Biochemist: The target is a cytokinin riboside 5'-monophosphate phosphoribohydrolase from a Bdellovibrionales bacterium: MSASVCVFCSASDHVSPFFFSEIEILGRLLAEAGLEVWYGGASVGLMGRLADSVIEHGGVVKGIMPRAFEDKEIIHQGLAELIHVDTLVERKEMMMAKADAFLAFPGGVGTLDELMEVMAHRQLGLTQKPLIVMNILDFWRGFLDSLVEMQQQRMISMGLDDLFDVVEQPQEALTLLHKYGLVGSSPG

The starting design is a 64-residue minibinder: MTKAERRKIDREAAKEMKAAFKIYREARKKAEDAGDEEAVEEADRIWFETFDEITERNRKRLEQ

Co-folded model of the target and the binder:
Amino acid sequence: MSASVCVFCSASDHVSPFFFSEIEILGRLLAEAGLEVWYGGASVGLMGRLADSVIEHGGVVKGIMPRAFEDKEIIHQGLAELIHVDTLVERKEMMMAKADAFLAFPGGVGTLDELMEVMAHRQLGLTQKPLIVMNILDFWRGFLDSLVEMQQQRMISMGLDDLFDVVEQPQEALTLLHKYGLVGSSPG
Amino acid sequence: MTKAERRKIDREAAKEMKAAFKIYREARKKAEDAGDEEAVEEADRIWFETFDEITERNRKRLEQ
């Protein structure tokens, strides 16, 4: 059985071309590693570019789409599976249930919401699944600095490196997924 | 414009961005090592200006 990852990313078309280039690389690497990819299900923006890249390199991509967004987001037509949910809470629950690991690509508030949901579950011991923050172009520096302040003020009782991993490029994310045993193996 | 042509334009901008980021990262580290907070802020400002310039130039190329 192939392992799966969920990628949190933006649906915006208006971001830097560098992020489009990087998410294409990520999609290729995930597909070449044989990992199934869960994401938001949209065909536009970074979401669309990710899905296209996975499919173009022979991978499997699956979506989780809230019904309220179906009129506003164009559903990608190349998905191997699409799960419809009624709320953002249900979307996050389904993402956490379906994936074996989570990658937070640069993105906005929705990406942060998804990232923090997984982080909170890891802090509470509700999941052991890896969370990898992709700090491409130092995108997450302000967010990471805020977490350090929370830890210094004792609002976070664990080491941050126990809550998540930080990488600077897609290749490093794949290296970690190999280290976690998610590439080329099935859990026994 | 074809999908391949758009991707090529995007990849050219991405290479420029990567080169600019490398220069910025080195400048920022030098300023940090020197304890020069004003130089850190200047490096950040130049980086964000460069980032915006490359992104906007790319957007205009894609518009036709």
């Amino acid at each position: 059985m192939s392992a799966s990852v969920c990628v949190f990313c933006s649906a915006s078309d208006h971001v830097s071309p560098f992020f489009f280039s990087e998410i294409e690389i990520l999609g290729r690497l995930l597909a070449e590693a044989g990992l199934e990819v869960w994401y938001g299900g949209a065909s536009v923006g970074l979401m669309g570019r990710l899905a296209d890249s996975v499919i173009e390199h022979g991978g499997v991509v699956k979506g989780i789409m809230p019904r309220a967004f179906e009129d506003k987001e164009i559903i990608h037509q190349g998905l191997a599976e699409l799960i419809h949910v009624d709320t953002l809470v249900e979307r996050k629950e389904m993402m956490m249930a379906k994936a074996d690991a989570f990658l937070a690509f640069p993105g906005g508030v929705g990406t942060l919401d998804e990232l923090m949901e997984v982080m909170a579950h890891r802090q509470l011991g509700l999941t052991q699944k890896p969370l990898i923050v992709m700090n491409i172009l130092d995108f997450w520096r302000g967010f990471l600095d805020s977490l350090v302040e929370m830890q210094q003020q004792r609002m976070i009782s664990m080491g941050l490196d126990d809550l998540f991993d930080v990488v600077e490029q897609p290749q490093e994310a794949l290296t970690l997924l190999h280290k976690y045993g998610l590439v080329g193996s099935s859990p026994g | 414009m074809t999908k391949a042509e758009r991707r090529k334009i995007d990849r050219e901008a991405a290479k420029e961005m990567k080169a600019a980021f490398k220069i910025y990262r080195e400048a920022r580290k030098k300023a940090e090592d020197a304890g020069d907070e004003e130089a850190v802020e200047e490096a950040d400002r130049i980086w964000f200006e460069t980032f915006d310039e490359i992104t906007e130039r790319n957007r205009k190329r894609l518009e036709q």

Where do they meet?

Structural biologist: The binder's two helices lie against target residues S16 to E24, with R49, E56, L137, D138, R141 and E168 around them. Every structure and outcome here comes from a computed prediction, and none is measured.

Biochemist: What does R7S+D10E do to the binder?

Structural biologist: It comes out behind in the prediction. Binder R7 forms salt bridges with target E24 and E56, while binder D10 meets target P17 and pairs with R49. The variant cannot be placed reliably, so its contacts are unknown, though serine could not keep those bridges.

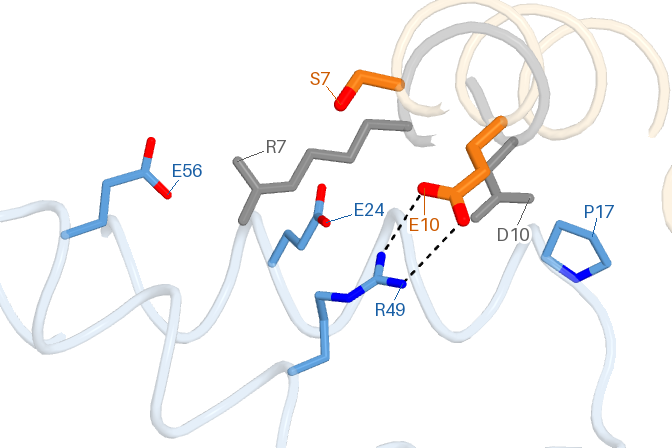
R7S+D10E near target P17, E24, R49 and E56, with old side chains gray, new ones orange and target residues blue. Dashes in these pictures mark polar contacts in a single prediction; the text follows the consensus of the predictions, so the two can differ.

Biochemist: And F21L+F48V?

Structural biologist: This also falls behind, with no dependable binding geometry. Binder F21 rests against target L137 and D138, whereas binder F48 has no consistent target contact. Smaller side chains might weaken the interface or the binder's own packing.

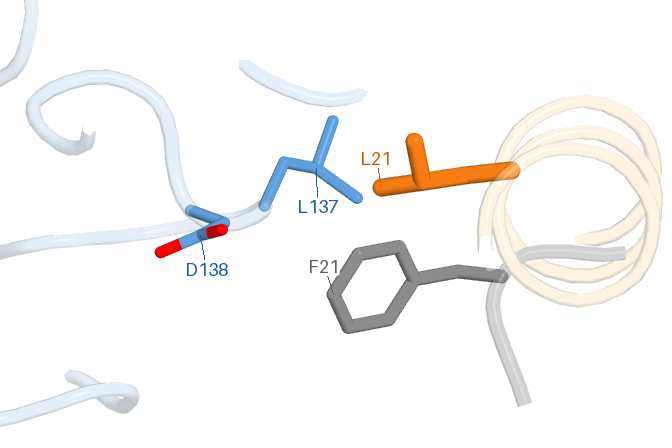
F21L beside target L137 and D138.

Biochemist: What about F48M+F51H?

Structural biologist: The prediction puts it behind, again without a trustworthy placement. Binder F51 lies against target S16, and a more polar ring may fit less well, but I can't separate the mutations. The starting sequence remains the working design.

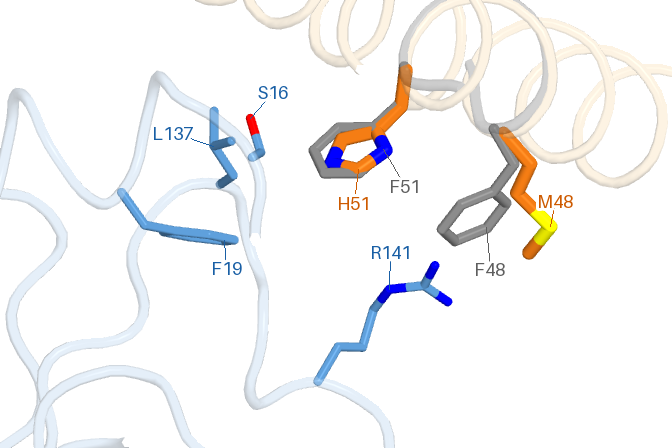
F48M+F51H laid onto the earlier design's pose, near target S16, F19, L137 and R141.

Biochemist: How does E5Q+D10T+R11A+R59N fare?

Structural biologist: It comes out far ahead and becomes the working design. Binder T10 gives up the bridge to target R49 but meets P17 and S21. At binder position 59, a hydrogen bond to the target's H14 backbone gives way to contact with P17, which binder N58 loses. Positions 5 and 11 have no lasting target contact either way.

Elsewhere, binder K18 pairs with target E22, binder F51 reaches target F19, and binder T55 hydrogen-bonds to target S16. The helices may sit better, but no single mutation can take the credit.

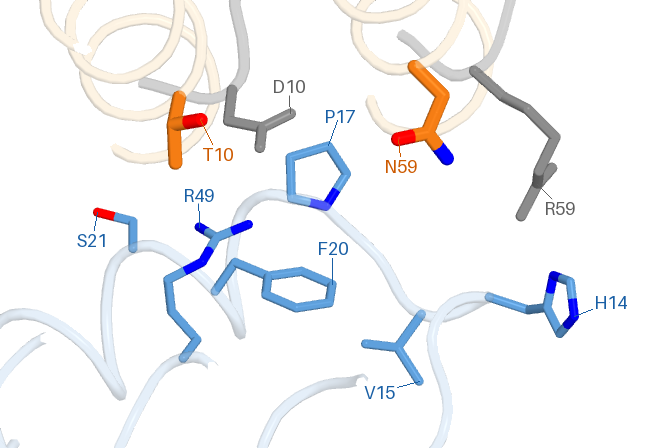
D10T and R59N among target H14, V15, P17, F20, S21 and R49.

Biochemist: What happens with K3R+M17A+K18N+Y24F?

Structural biologist: It lands far behind, and its placement is uncertain. In the working design, binder K3 pairs with target E56, M17 covers target F18 and L137, K18 meets target F18 and E22, and Y24 hydrogen-bonds to target R141. Arginine keeps the charge, but the other mutations remove nonpolar bulk, a charge and a hydroxyl, any of which could matter.

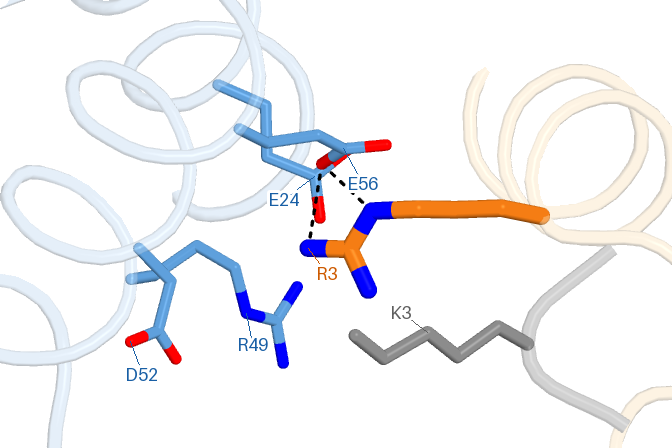
K3R near target E24, R49, D52 and E56.

Biochemist: And T10E alone?

Structural biologist: That comes out far ahead in the prediction and is carried forward. Threonine touches target P17 and S21, while glutamate keeps P17 and forms a salt bridge with R49. Binder R6 and R7 now lie near that target arginine, so the acid may also ease repulsion. Glutamate was part of the unfavorable R7S+D10E, which suggests that R7S or the earlier background was the trouble there.

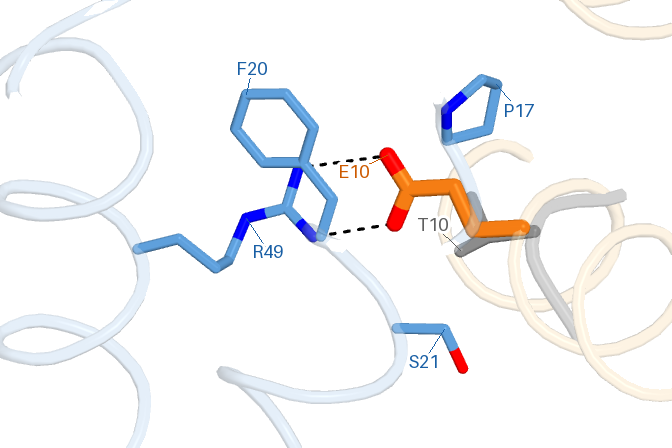
T10E with target P17, F20, S21 and R49.

Biochemist: What does E10M+D44T give?

Structural biologist: A design far behind the working one. Binder M10 shifts to target F20 and S21, abandoning the R49 bridge. Binder D44 pairs with target R141, which threonine only grazes, and binder R7 loses target E24. Both target arginines seem to favor an acidic partner.

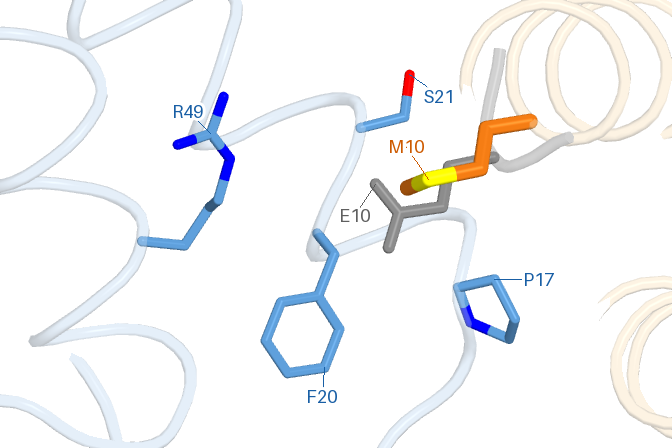
E10M beside target P17, F20, S21 and R49.

Biochemist: How about A14Y+R28Y+F51A+N58W?

Structural biologist: The prediction leaves it far behind. Binder Y14 spreads from target F18 onto S21, E22 and I25, and binder Y28 replaces a like-charge encounter with target R141 by a hydrogen bond. But binder A51 loses target S16, F19 and L137, W58 only skims target P17 as asparagine does, and binder K18 parts from target E22. The new contacts apparently don't repay those losses.

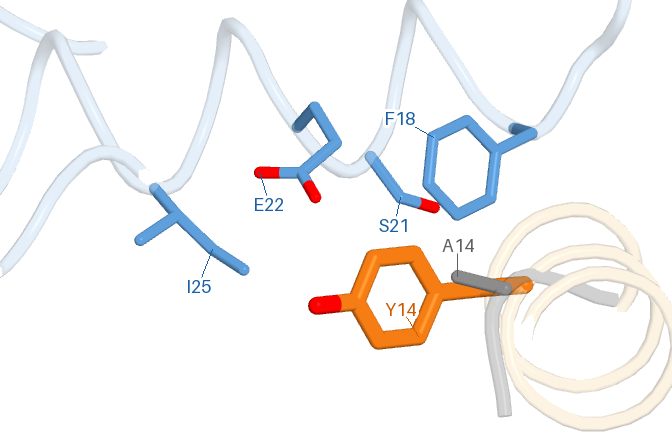
A14Y against target F18, S21, E22 and I25.

Biochemist: And A14G+F51N?

Structural biologist: It too comes out far behind. Binder G14 hardly reaches target F18, and N51 keeps just a trace of the phenylalanine's contacts, at target S16. The bridge from binder K18 to target E22 goes, although binder A13 gains target P17 and N59 bonds to the target's H14 backbone. Lost nonpolar contact is a likely cause, and glycine may also loosen the helix.

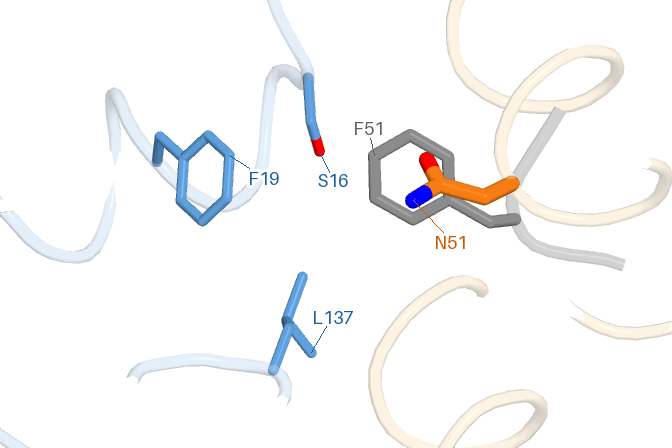
F51N near target S16, F19 and L137.

Biochemist: Where does F21T+Y24R end up?

Structural biologist: Far behind. Binder T21 still meets target L137 and D138, with a much smaller side chain, and binder F51 loses target L137. Binder R24 brings positive charge near target R141, which the tyrosine only brushes. A new bridge from binder R25 to target D138 seems not to compensate.

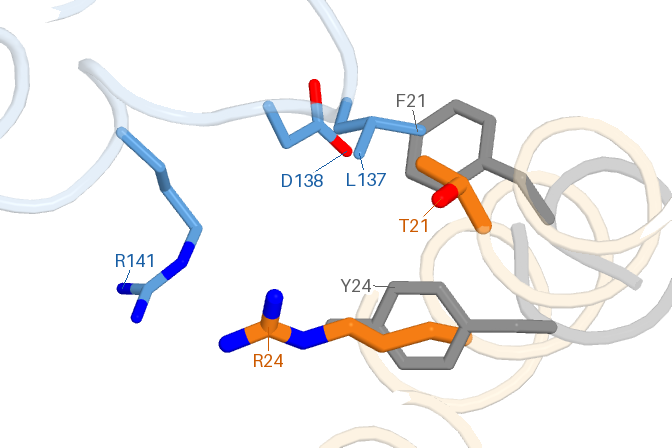
F21T+Y24R with target L137, D138 and R141.

Biochemist: What about K22R?

Structural biologist: It comes out about level and isn't kept. Neither side chain holds a target contact, and the charge is unchanged.

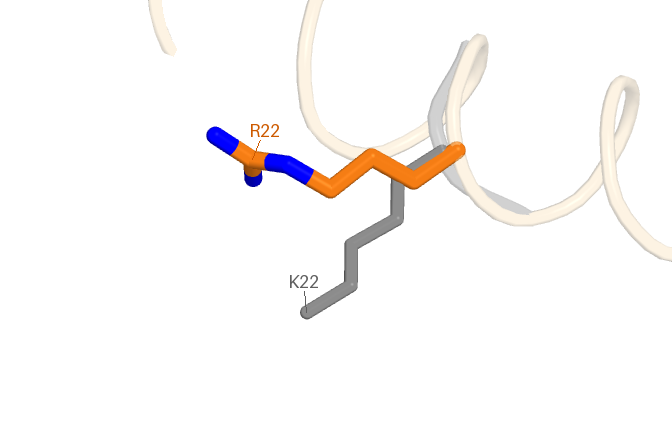
K22R, with no target residue close enough to draw.

Biochemist: And E10Q+A14V?

Structural biologist: This drops far behind in the prediction. Binder Q10 loses the bridge to target R49 and most of its contact with P17, while binder R7 lets go of target E24. Binder V14 meets target F18, as alanine does. Glutamine is close to glutamate in size, so I suspect the missing charge, though valine may contribute.

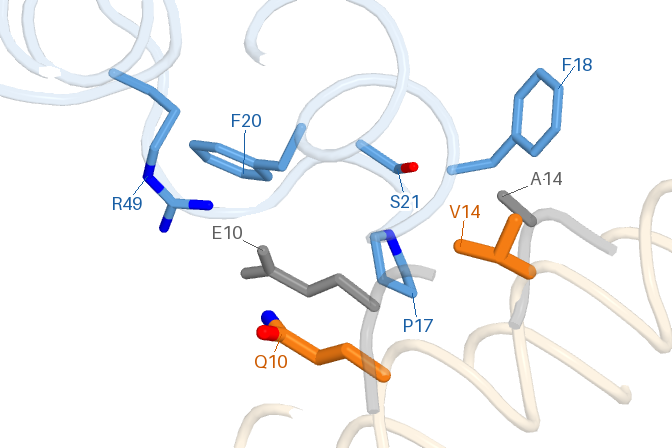
E10Q+A14V among target P17, F18, F20, S21 and R49.

Biochemist: How does K3I+A13I+A14S+R28Q do?

Structural biologist: It comes out behind. Binder I13 makes fuller contact with target P17, and S14 keeps target F18 while adding a hydrogen bond to E22. However, binder I3 loses the bridge to target E56, Q28 largely withdraws from target R141, and binder E10 sits near the like-charged target E24.

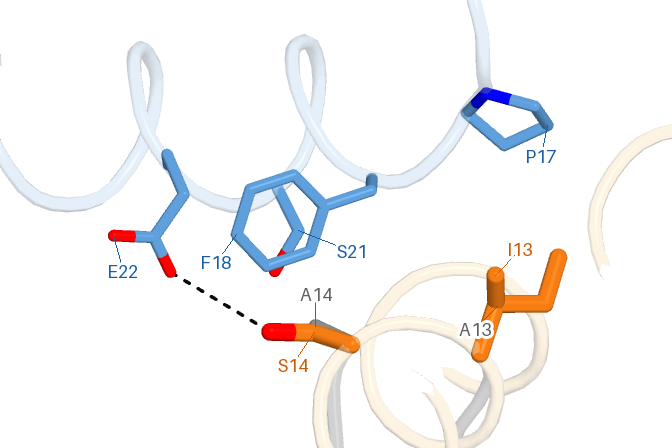
A13I and A14S beside target P17, F18, S21 and E22.

Biochemist: And K3L+R28Q?

Structural biologist: Behind as well, with the same losses at target E56 and R141 and the same approach of the two glutamates. Changing these two binder positions is therefore enough for a setback. Removing the repulsion between binder R28 and target R141 sounds helpful, but it also removes their packing, and the lysine's bridge goes too.

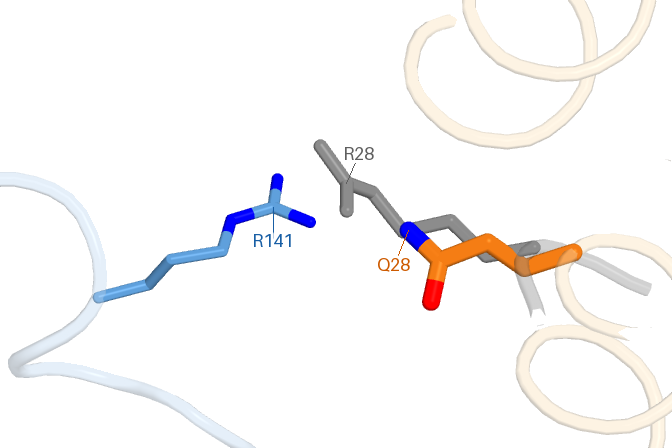
R28Q next to target R141.

Biochemist: What comes of A13V+N58G?

Structural biologist: It comes out ahead and becomes the working design. Binder A13 scarcely reaches target P17, whereas valine lies against both P17 and F18. Binder position 58 stays marginal to target P17, and binder R6 is no longer close to target R49. The added nonpolar contact is a plausible reason, though valine isn't tested alone.

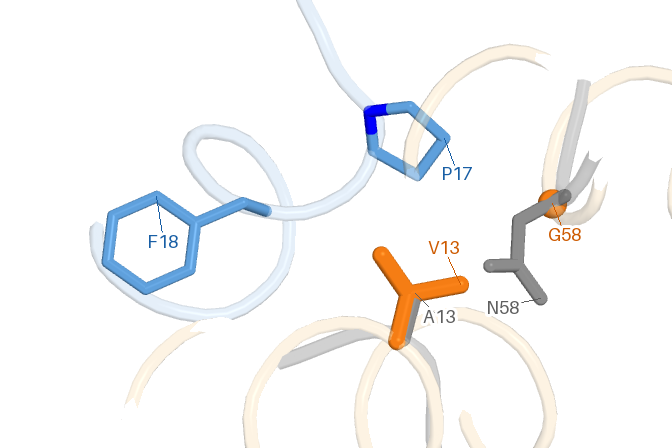
A13V+N58G with target P17 and F18.

Biochemist: And K3R+M17L+F21Q+Y24K?

Structural biologist: The prediction places it far behind. Binder R3 preserves the bridge to target E56, but L17 keeps only target F18, losing L137, and Q21 keeps target L137, losing D138. Binder K24 puts a positive charge by target R141. Thinner packing and repulsion probably add up.

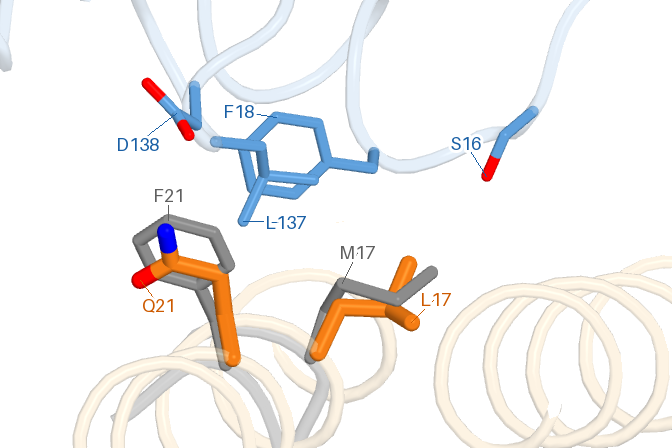
M17L and F21Q near target S16, F18, L137 and D138.

Biochemist: Which design is best overall?

Structural biologist: The one carrying E5Q+D10E+R11A+A13V+N58G+R59N, which comes out far ahead of the start with a confidently predicted interface: MTKAQRRKIEAEVAKEMKAAFKIYREARKKAEDAGDEEAVEEADRIWFETFDEITERGNKRLEQ

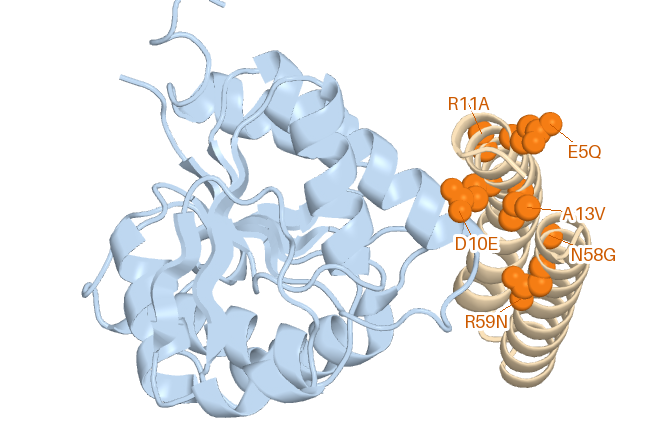
The whole final complex, with the target pale blue, the binder pale orange and side chains that differ from the start as orange spheres.

Biochemist: So what does this target want from a binder?

Structural biologist: The predictions favor nonpolar cover over target P17, F18, F19 and L137. The binder supplies it with compact V13 and A14, the longer M17, and aromatic F21, W47 and F51. Binder T55 adds a hydrogen bond to target S16, and N59 and L62 rest against target P17.

Around that patch they favor complementary charges. The clearest case is binder E10 facing target R49. Binder D44 pairs with target R141, and basic K3, R7, K18 and R25 meet the target's E56, E24, E22 and E168.

They disfavor designs that neutralize binder E10, replace F21 or F51 with smaller or polar side chains, strip the charge from K3, or put a positive charge at position 24 beside target R141. Most of those mutations come in groups, so their individual costs remain inferences.